Client: The target is the TnpV protein from Eubacteriales, with this sequence: MEMTYTEVDGYFYPGLTLPDAEEHRPLGKYGLLWKTYLKRHRPMMYDRLLLVGKLDVHLRKIDALAAEQVDRIIADLAAKEGVDEQLKAADQLRWVGLMNSFKAAAEEQVLREIVYG

The starting binder is this nanobody, numbered sequentially along its chain: QVQLQESGGGLVQPGGSLRLSCAASGFTLGYGYMSWVRQAPGEGREWVSDIPISGGKTFYADSVKGRFTIARDNVKNTLYLLMDSLKSDDTAVYYCARMGPTLRAAGNGEYEHWGQGTQVTVSS

The two are predicted to dock like this:
Amino acid sequence: MEMTYTEVDGYFYPGLTLPDAEEHRPLGKYGLLWKTYLKRHRPMMYDRLLLVGKLDVHLRKIDALAAEQVDRIIADLAAKEGVDEQLKAADQLRWVGLMNSFKAAAEEQVLREIVYG
Amino acid sequence: QVQLQESGGGLVQPGGSLRLSCAASGFTLGYGYMSWVRQAPGEGREWVSDIPISGGKTFYADSVKGRFTIARDNVKNTLYLLMDSLKSDDTAVYYCARMGPTLRAAGNGEYEHWGQGTQVTVSS
Repeated sequence: MEMTYTEVDGYFYPGLTLPDAEEHRPLGKYGLLWKTYLKRHRPMMYDRLLLVGKLDVHLRKIDALAAEQVDRIIADLAAKEGVDEQLKAADQLRWVGLMNSFKAAAEEQVLREIVYG
Repeated sequence: QVQLQESGGGLVQPGGSLRLSCAASGFTLGYGYMSWVRQAPGEGREWVSDIPISGGKTFYADSVKGRFTIARDNVKNTLYLLMDSLKSDDTAVYYCARMGPTLRAAGNGEYEHWGQGTQVTVSS
């Protein structure tokens, strides 16, 4: 995933992307789960966001934040367990198994935050 | 303690530009968004833009998209809002704020910390 930053006088400014590309991406699973949560448990917030036309951007913000959190947890677990590109090259099956277990743990943690906070 | 202090507001002509700054200290490690939120006279608070604490994908309200840019300087712990092509409708007090430290708090739109605000006035 490539992010574009513009540096001006030592300041970093995210990210000149095509204006509509991010707005057309399918909502990921965490955004969909958050949508379901809002409809069931916070129906007035859901209705307000929908009526003012801000539901989609809200869901996309939560989806992106959750996905970034999953990736950060995976990276932290991999660093703690010494799982890196050298292991991948040396023993790809073990690398895949460990990374899949880290992803499962990270998703479980993030899902709990979506539900219980 | 997290403390947020905005600066850089002022009086500007329509079509002009300003850069707002939000000096942050006392970080709480975790995730969430830093946000700019504005409040026009007699109006409720209006969300303007978010940047994740990680520095990833940014988001903008439709009313400012293409004109405003949110940015963060991790070395200086400073949040910026670059405002171009200013209109009279942009006149407001601008606050920086941090959404809560959990995914649930962020999803509920709960702001954990607010700055004191800086006035932006766009008048012909």

What is the site like?

Consultant: It is mostly helical, mixing hydrophobic target residues such as Leu65 and Ile114 with charged ones such as Lys61, Glu68 and Glu113. The structures are models, and every verdict on binding is a prediction drawn from them, with nothing measured.

Client: Call the best design so far the template. What does the first step, Gly32→Val in CDR1, do?

Consultant: It ranks worse. Gly32 only grazes the target's Leu65, and the valine variant has no reliable pose to inspect. Possibly there is little room for a side chain here. The start remains the template.

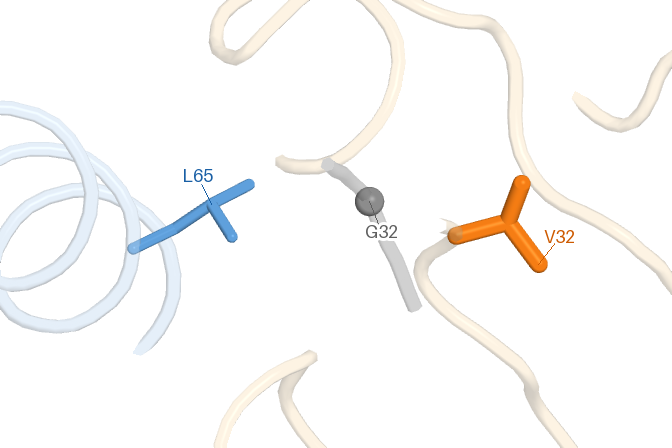
Gly32→Val is laid onto the earlier pose, with the old residue gray, the new one orange and target Leu65 blue. These views use one predicted model apiece and draw its polar contacts as dashes; the description keeps to bonds found in a majority of the models.

Client: How about Tyr31→Phe in CDR1 with Gly107→Ile in CDR3?

Consultant: The pair is predicted to boost binding and becomes the template. Ile107 trades glycine's backbone hydrogen bond to target His58 for packing against Trp34 and Ile62. Phe31, lacking the hydroxyl, loses target Glu113, keeps Gln69 and adds Leu65. The pose shifts, costing the binder's Tyr33 and Arg104 hydrogen bonds. Added hydrophobic burial may outweigh that, though neither mutation can be credited alone.

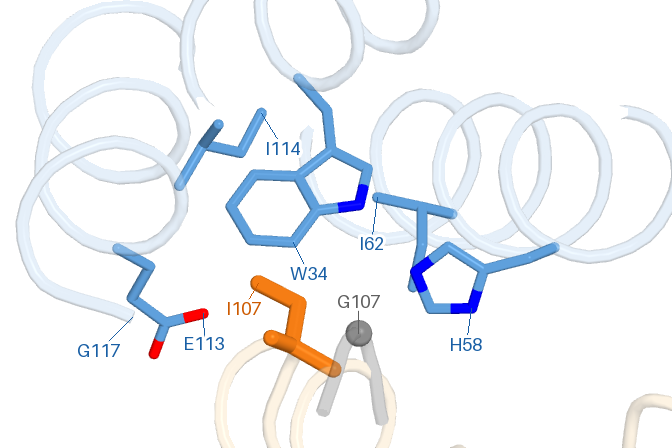
Gly107→Ile is shown with target residues including Trp34, His58 and Ile62.

Client: And Pro52→Leu in CDR2?

Consultant: The predicted effect is large and positive, so it is carried forward. Proline barely reaches target Glu68, whereas leucine rests against Ala64, Leu65 and Glu68. As the pose adjusts, binder Gly32 gains a backbone hydrogen bond to target Glu68, and binder Tyr33 regains its bond to the backbone of target Lys61, although Phe31 loses its packing. Leucine's longer nonpolar side chain probably fills space against the helix.

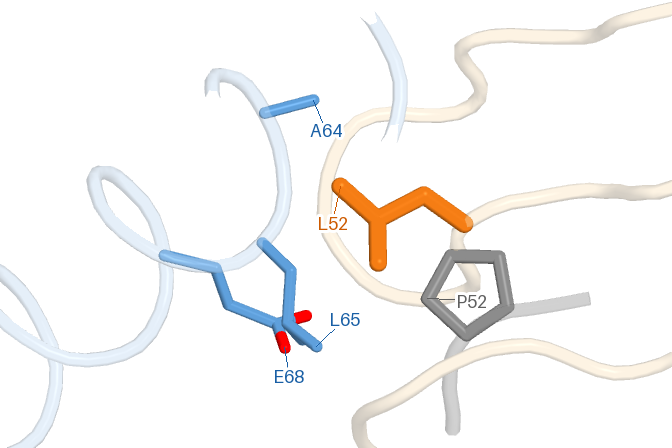
Pro52→Leu appears beside target Ala64, Leu65 and Glu68.

Client: What about Phe59→Thr, also in CDR2?

Consultant: That ranks far worse and is dropped. The phenylalanine ring lies across target Glu22, Val57, Arg60 and Lys61, while threonine holds no lasting contact. The binder's Tyr33 and Leu52 also slip off target Leu65. Long charged side chains have hydrocarbon stems, which likely suit a broad ring.

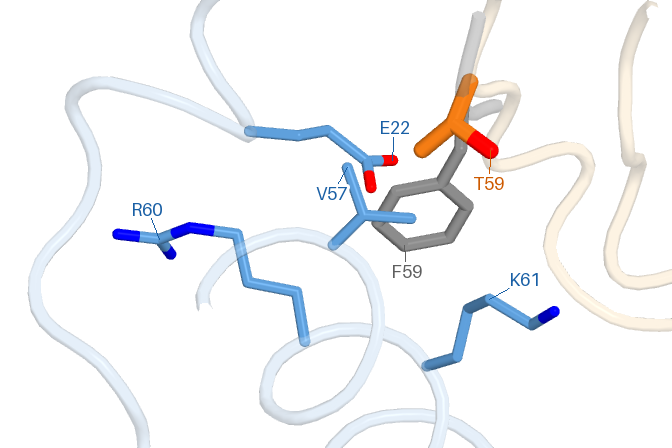
Phe59→Thr is shown with target Glu22, Val57, Arg60 and Lys61.

Client: What happens with Asp50→Glu and Phe59→Tyr, both in CDR2?

Consultant: This step is predicted to diminish binding, so the template stands. Glu50 keeps aspartate's salt bridge to target Lys61, but Tyr59 retains only Lys61 among the ring's partners. The added hydroxyl may fit poorly, or the longer acid may disturb its surroundings; the pair cannot separate these explanations.

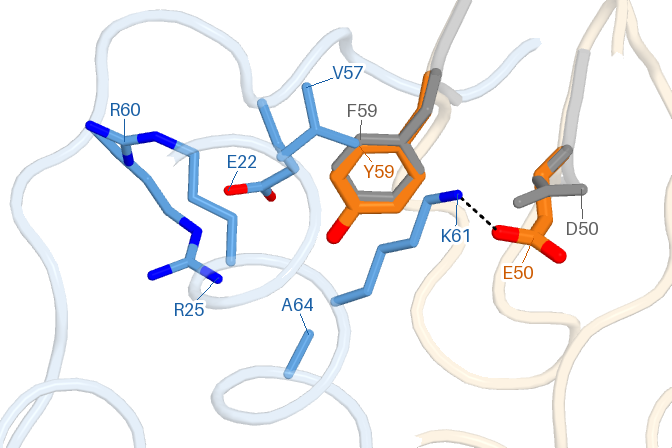
Phe59→Tyr and Asp50→Glu appear with target residues including Glu22, Val57, Arg60 and Lys61.

Client: And Leu52→Arg?

Consultant: It ranks worse, and leucine stays. Arginine still lies against target Ala64 and Leu65 and forms a salt bridge with Glu68. Binder Phe31 gains packing too, but the shifted pose loses Gly32's backbone bond to target Glu68. The new charge pair apparently does not repay that loss and the cost of partly burying a charge.

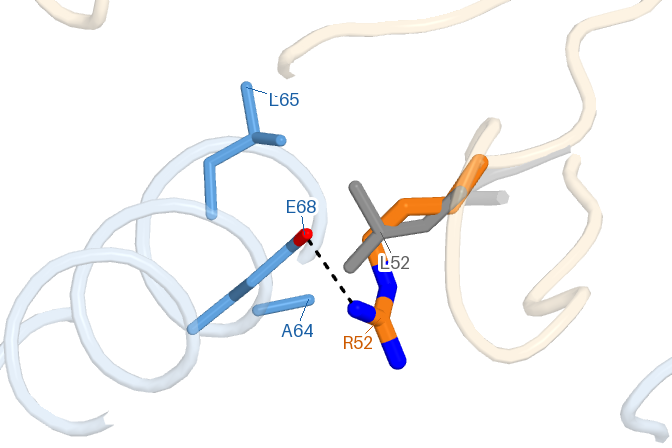
Leu52→Arg is drawn with target Ala64, Leu65 and Glu68.

Client: How do Ser54→Asn in CDR2 and Leu103→Val in CDR3 fare?

Consultant: The predicted effect is about neutral, and the template is unchanged. Asn54 only brushes target Glu68, where serine makes a hydrogen bond. Val103 loses target Gln69 and Ile114 but keeps Leu65, Ala66 and Glu113, including its backbone bond to Glu113. A smaller hydrophobic residue seems able to do leucine's main job.

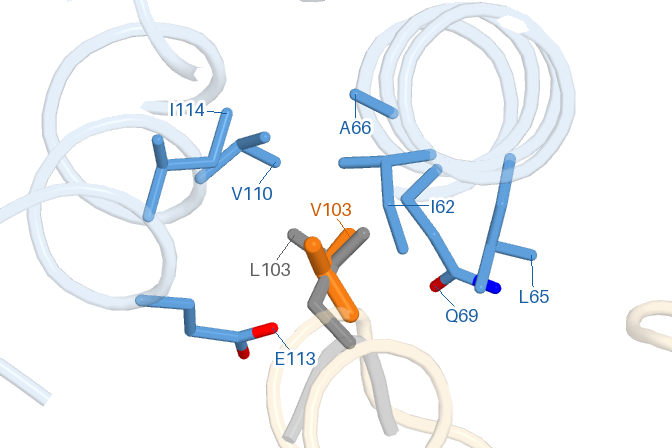
Leu103→Val is shown with target residues including Leu65, Ala66, Glu113 and Ile114.

Client: What about Gly32→Glu with Leu52→Met?

Consultant: They are predicted to diminish binding sharply and are not kept. Glu32 loses the backbone bond to target Glu68, and Met52 holds only Leu65. The binder's Tyr33 also leaves target Lys61. Crowding at position 32, charge repulsion or a poorer methionine fit could each contribute.

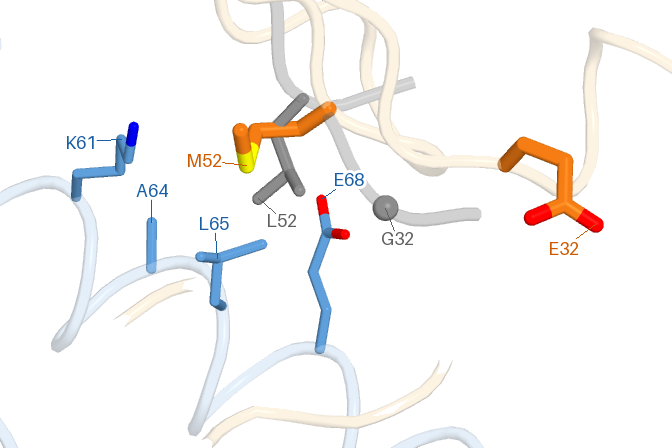
Leu52→Met and Gly32→Glu appear with target Lys61, Ala64, Leu65 and Glu68.

Client: And Gly32→Leu with Leu52→Asp?

Consultant: This variant ranks far worse and is set aside. No trustworthy pose emerges, so contacts cannot explain it. Plausibly, leucine crowds the spot where glycine bonds to target Glu68, while aspartate replaces nonpolar packing with a negative charge beside that same acid.

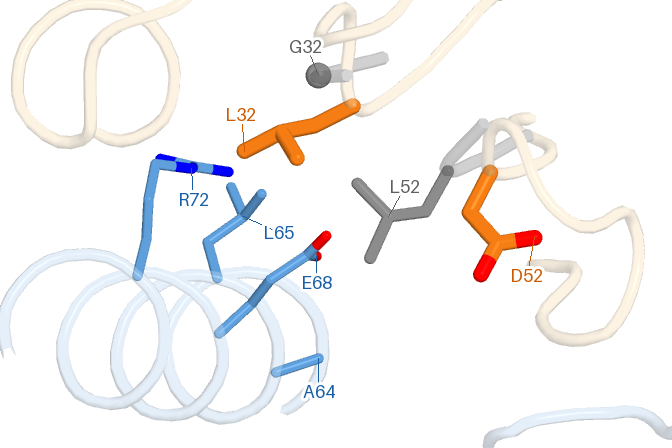
Leu52→Asp and Gly32→Leu are drawn with target Ala64, Leu65, Glu68 and Arg72.

Client: What does Gly32→Thr with Leu103→Arg give?

Consultant: A strongly negative predicted effect, so the template holds. Again the pose is uncertain. In the template, Leu103 nestles against target Leu65, Ala66 and Ile114, a patch unlikely to welcome a charge, but losing Gly32 could also account for the drop.

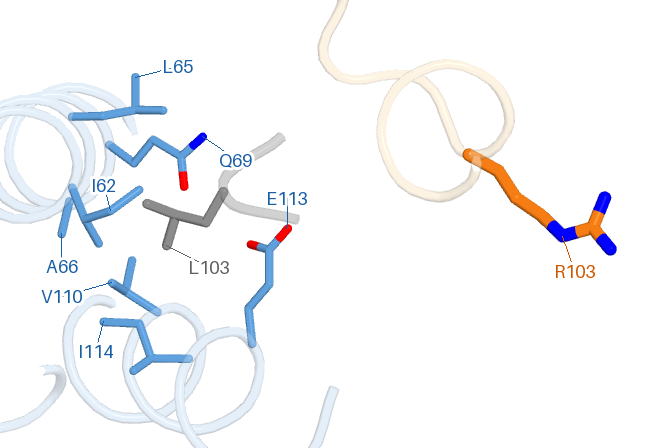
Leu103→Arg is laid onto the earlier pose, with target residues including Leu65, Ala66 and Ile114.

Client: How about Asp50→Tyr with Ile107→Gln?

Consultant: The pair ranks worse, and neither is kept. The nanobody takes a different pose in which neither new residue steadily touches the target. Gone are the salt bridge to target Lys61 and the packing against Trp34 and Ile62, presumably because tyrosine lacks the charge and glutamine is too polar.

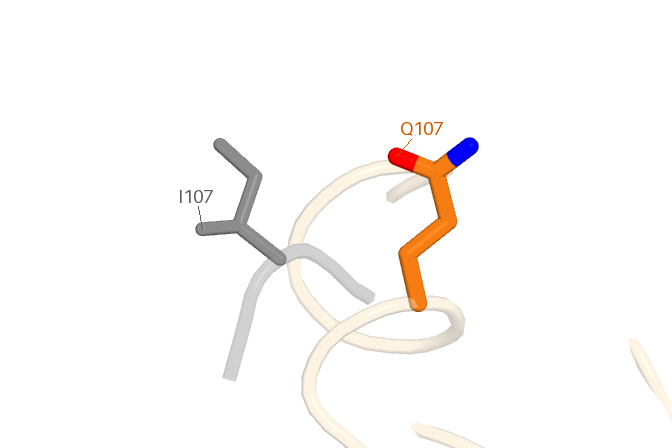
Ile107→Gln is shown with the old binder laid onto the new pose and no target residue near enough to draw.

Client: And Ile53→Phe with Phe59→Glu in CDR2?

Consultant: They are predicted to diminish binding greatly and are discarded. Position 53 makes no stable contact either way. Glu59 keeps only target Val57, losing Glu22, Arg60 and Lys61. Given the threonine result, the missing ring is the likelier cause, though Phe53 could affect the loop's shape.

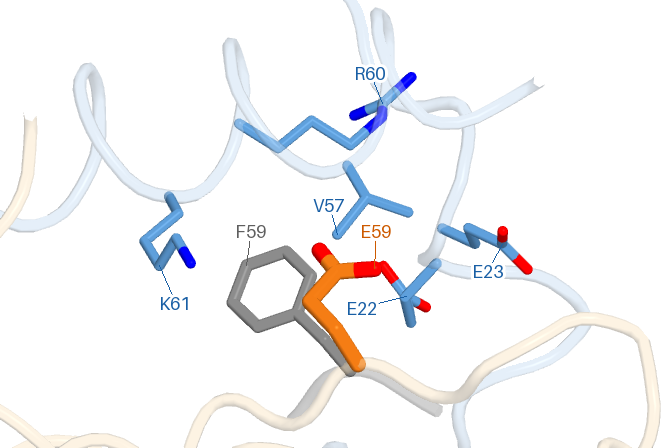
Phe59→Glu appears with target Glu22, Glu23, Val57, Arg60 and Lys61.

Client: What about Gly30→Arg in CDR1 with Lys57→Asn in CDR2?

Consultant: This step ranks better and becomes the template. Lys57 merely leans on target Glu22, whereas Asn57 also hydrogen-bonds to it. Position 30 has no steady contact before or after. The shifted pose brings binder Phe31 against target Glu68, and framework residues Trp47 and Ala71 against target Val57 and Phe12, respectively. The short amide may fit better, but an indirect contribution from Arg30 remains possible.

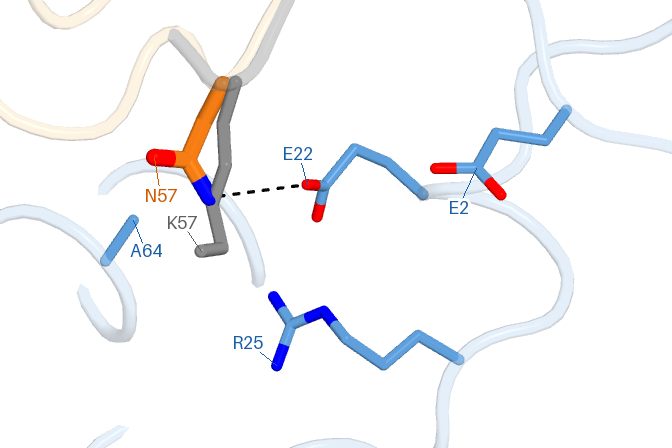
Lys57→Asn is drawn with target Glu2, Glu22, Arg25 and Ala64.

Client: And Gly32→Asn with Tyr33→Phe in CDR1?

Consultant: The predicted effect is large and negative, so neither is adopted. Asn32 loses the backbone bond to target Glu68. Phe33 keeps target Leu65 but loses both packing and hydrogen bonding with Lys61. The binder's CDR2 forms new bonds to Glu68 in the shifted pose, evidently without compensating.

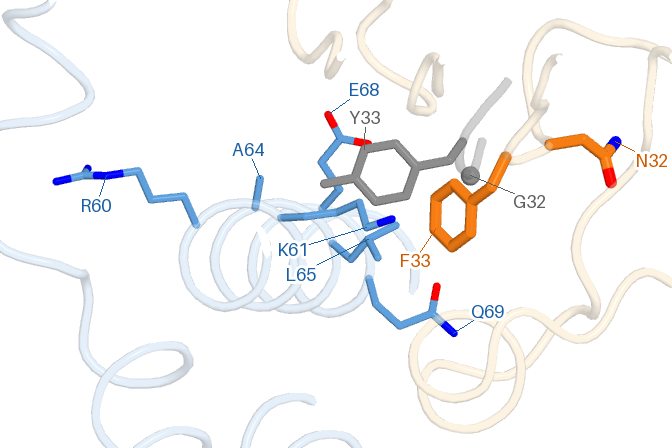
Tyr33→Phe and Gly32→Asn appear with target residues including Lys61, Leu65 and Glu68.

Client: What if Tyr33→Phe comes with Arg104→Leu in CDR3?

Consultant: It ranks about the same, leaving the template in place. Phe33 loses the hydrogen bond but still sits against target Lys61 and Leu65. Position 104 only skims the target with either residue. Unless Leu104 masks a loss, the hydroxyl looks dispensable, which points to Asn32 as the main problem in the previous step.

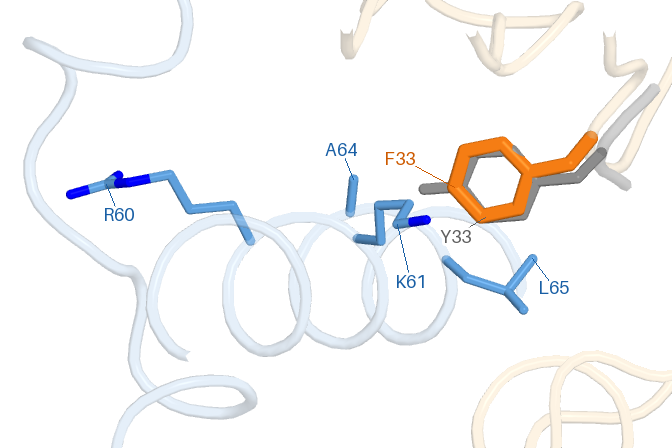
Tyr33→Phe is shown with target Arg60, Lys61, Ala64 and Leu65.

Client: Which design is best overall?

Consultant: The one carrying Gly30→Arg, Tyr31→Phe, Pro52→Leu, Lys57→Asn and Gly107→Ile. It ranks far better than the start, with moderate confidence in its predicted interface. Its sequence is: QVQLQESGGGLVQPGGSLRLSCAASGFTLRFGYMSWVRQAPGEGREWVSDILISGGNTFYADSVKGRFTIARDNVKNTLYLLMDSLKSDDTAVYYCARMGPTLRAAINGEYEHWGQGTQVTVSS

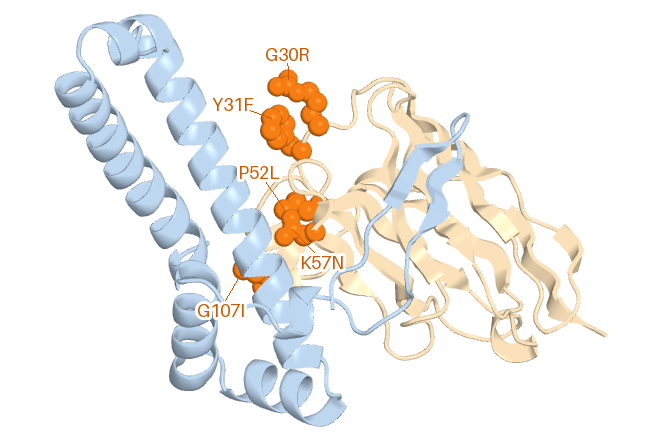
The final complex shows the target in pale blue, the binder in pale orange and side chains differing from the start as orange spheres.

Client: So what does this target want from a binder?

Consultant: The predictions favor nonpolar packing along its helices, supported by well-placed polar bonds. The clearest preferences are binder Leu52 against target Ala64, Leu65 and Glu68, binder Phe59 across target Val57, Arg60 and Lys61, and glycine at binder position 32, whose backbone bonds to target Glu68.

Paired mutations suggest, less firmly, an aromatic ring at binder position 33, an aliphatic residue at 103, isoleucine at 107 for target Trp34 and Ile62, aspartate at 50 for target Lys61, and asparagine at 57 for target Glu22. The predictions argue against any of the side chains tried at 32, against swapping the ring at 59 for a small or acidic residue, and against charge at 52. They also hint that charged or polar residues are best kept out of 103 and 107.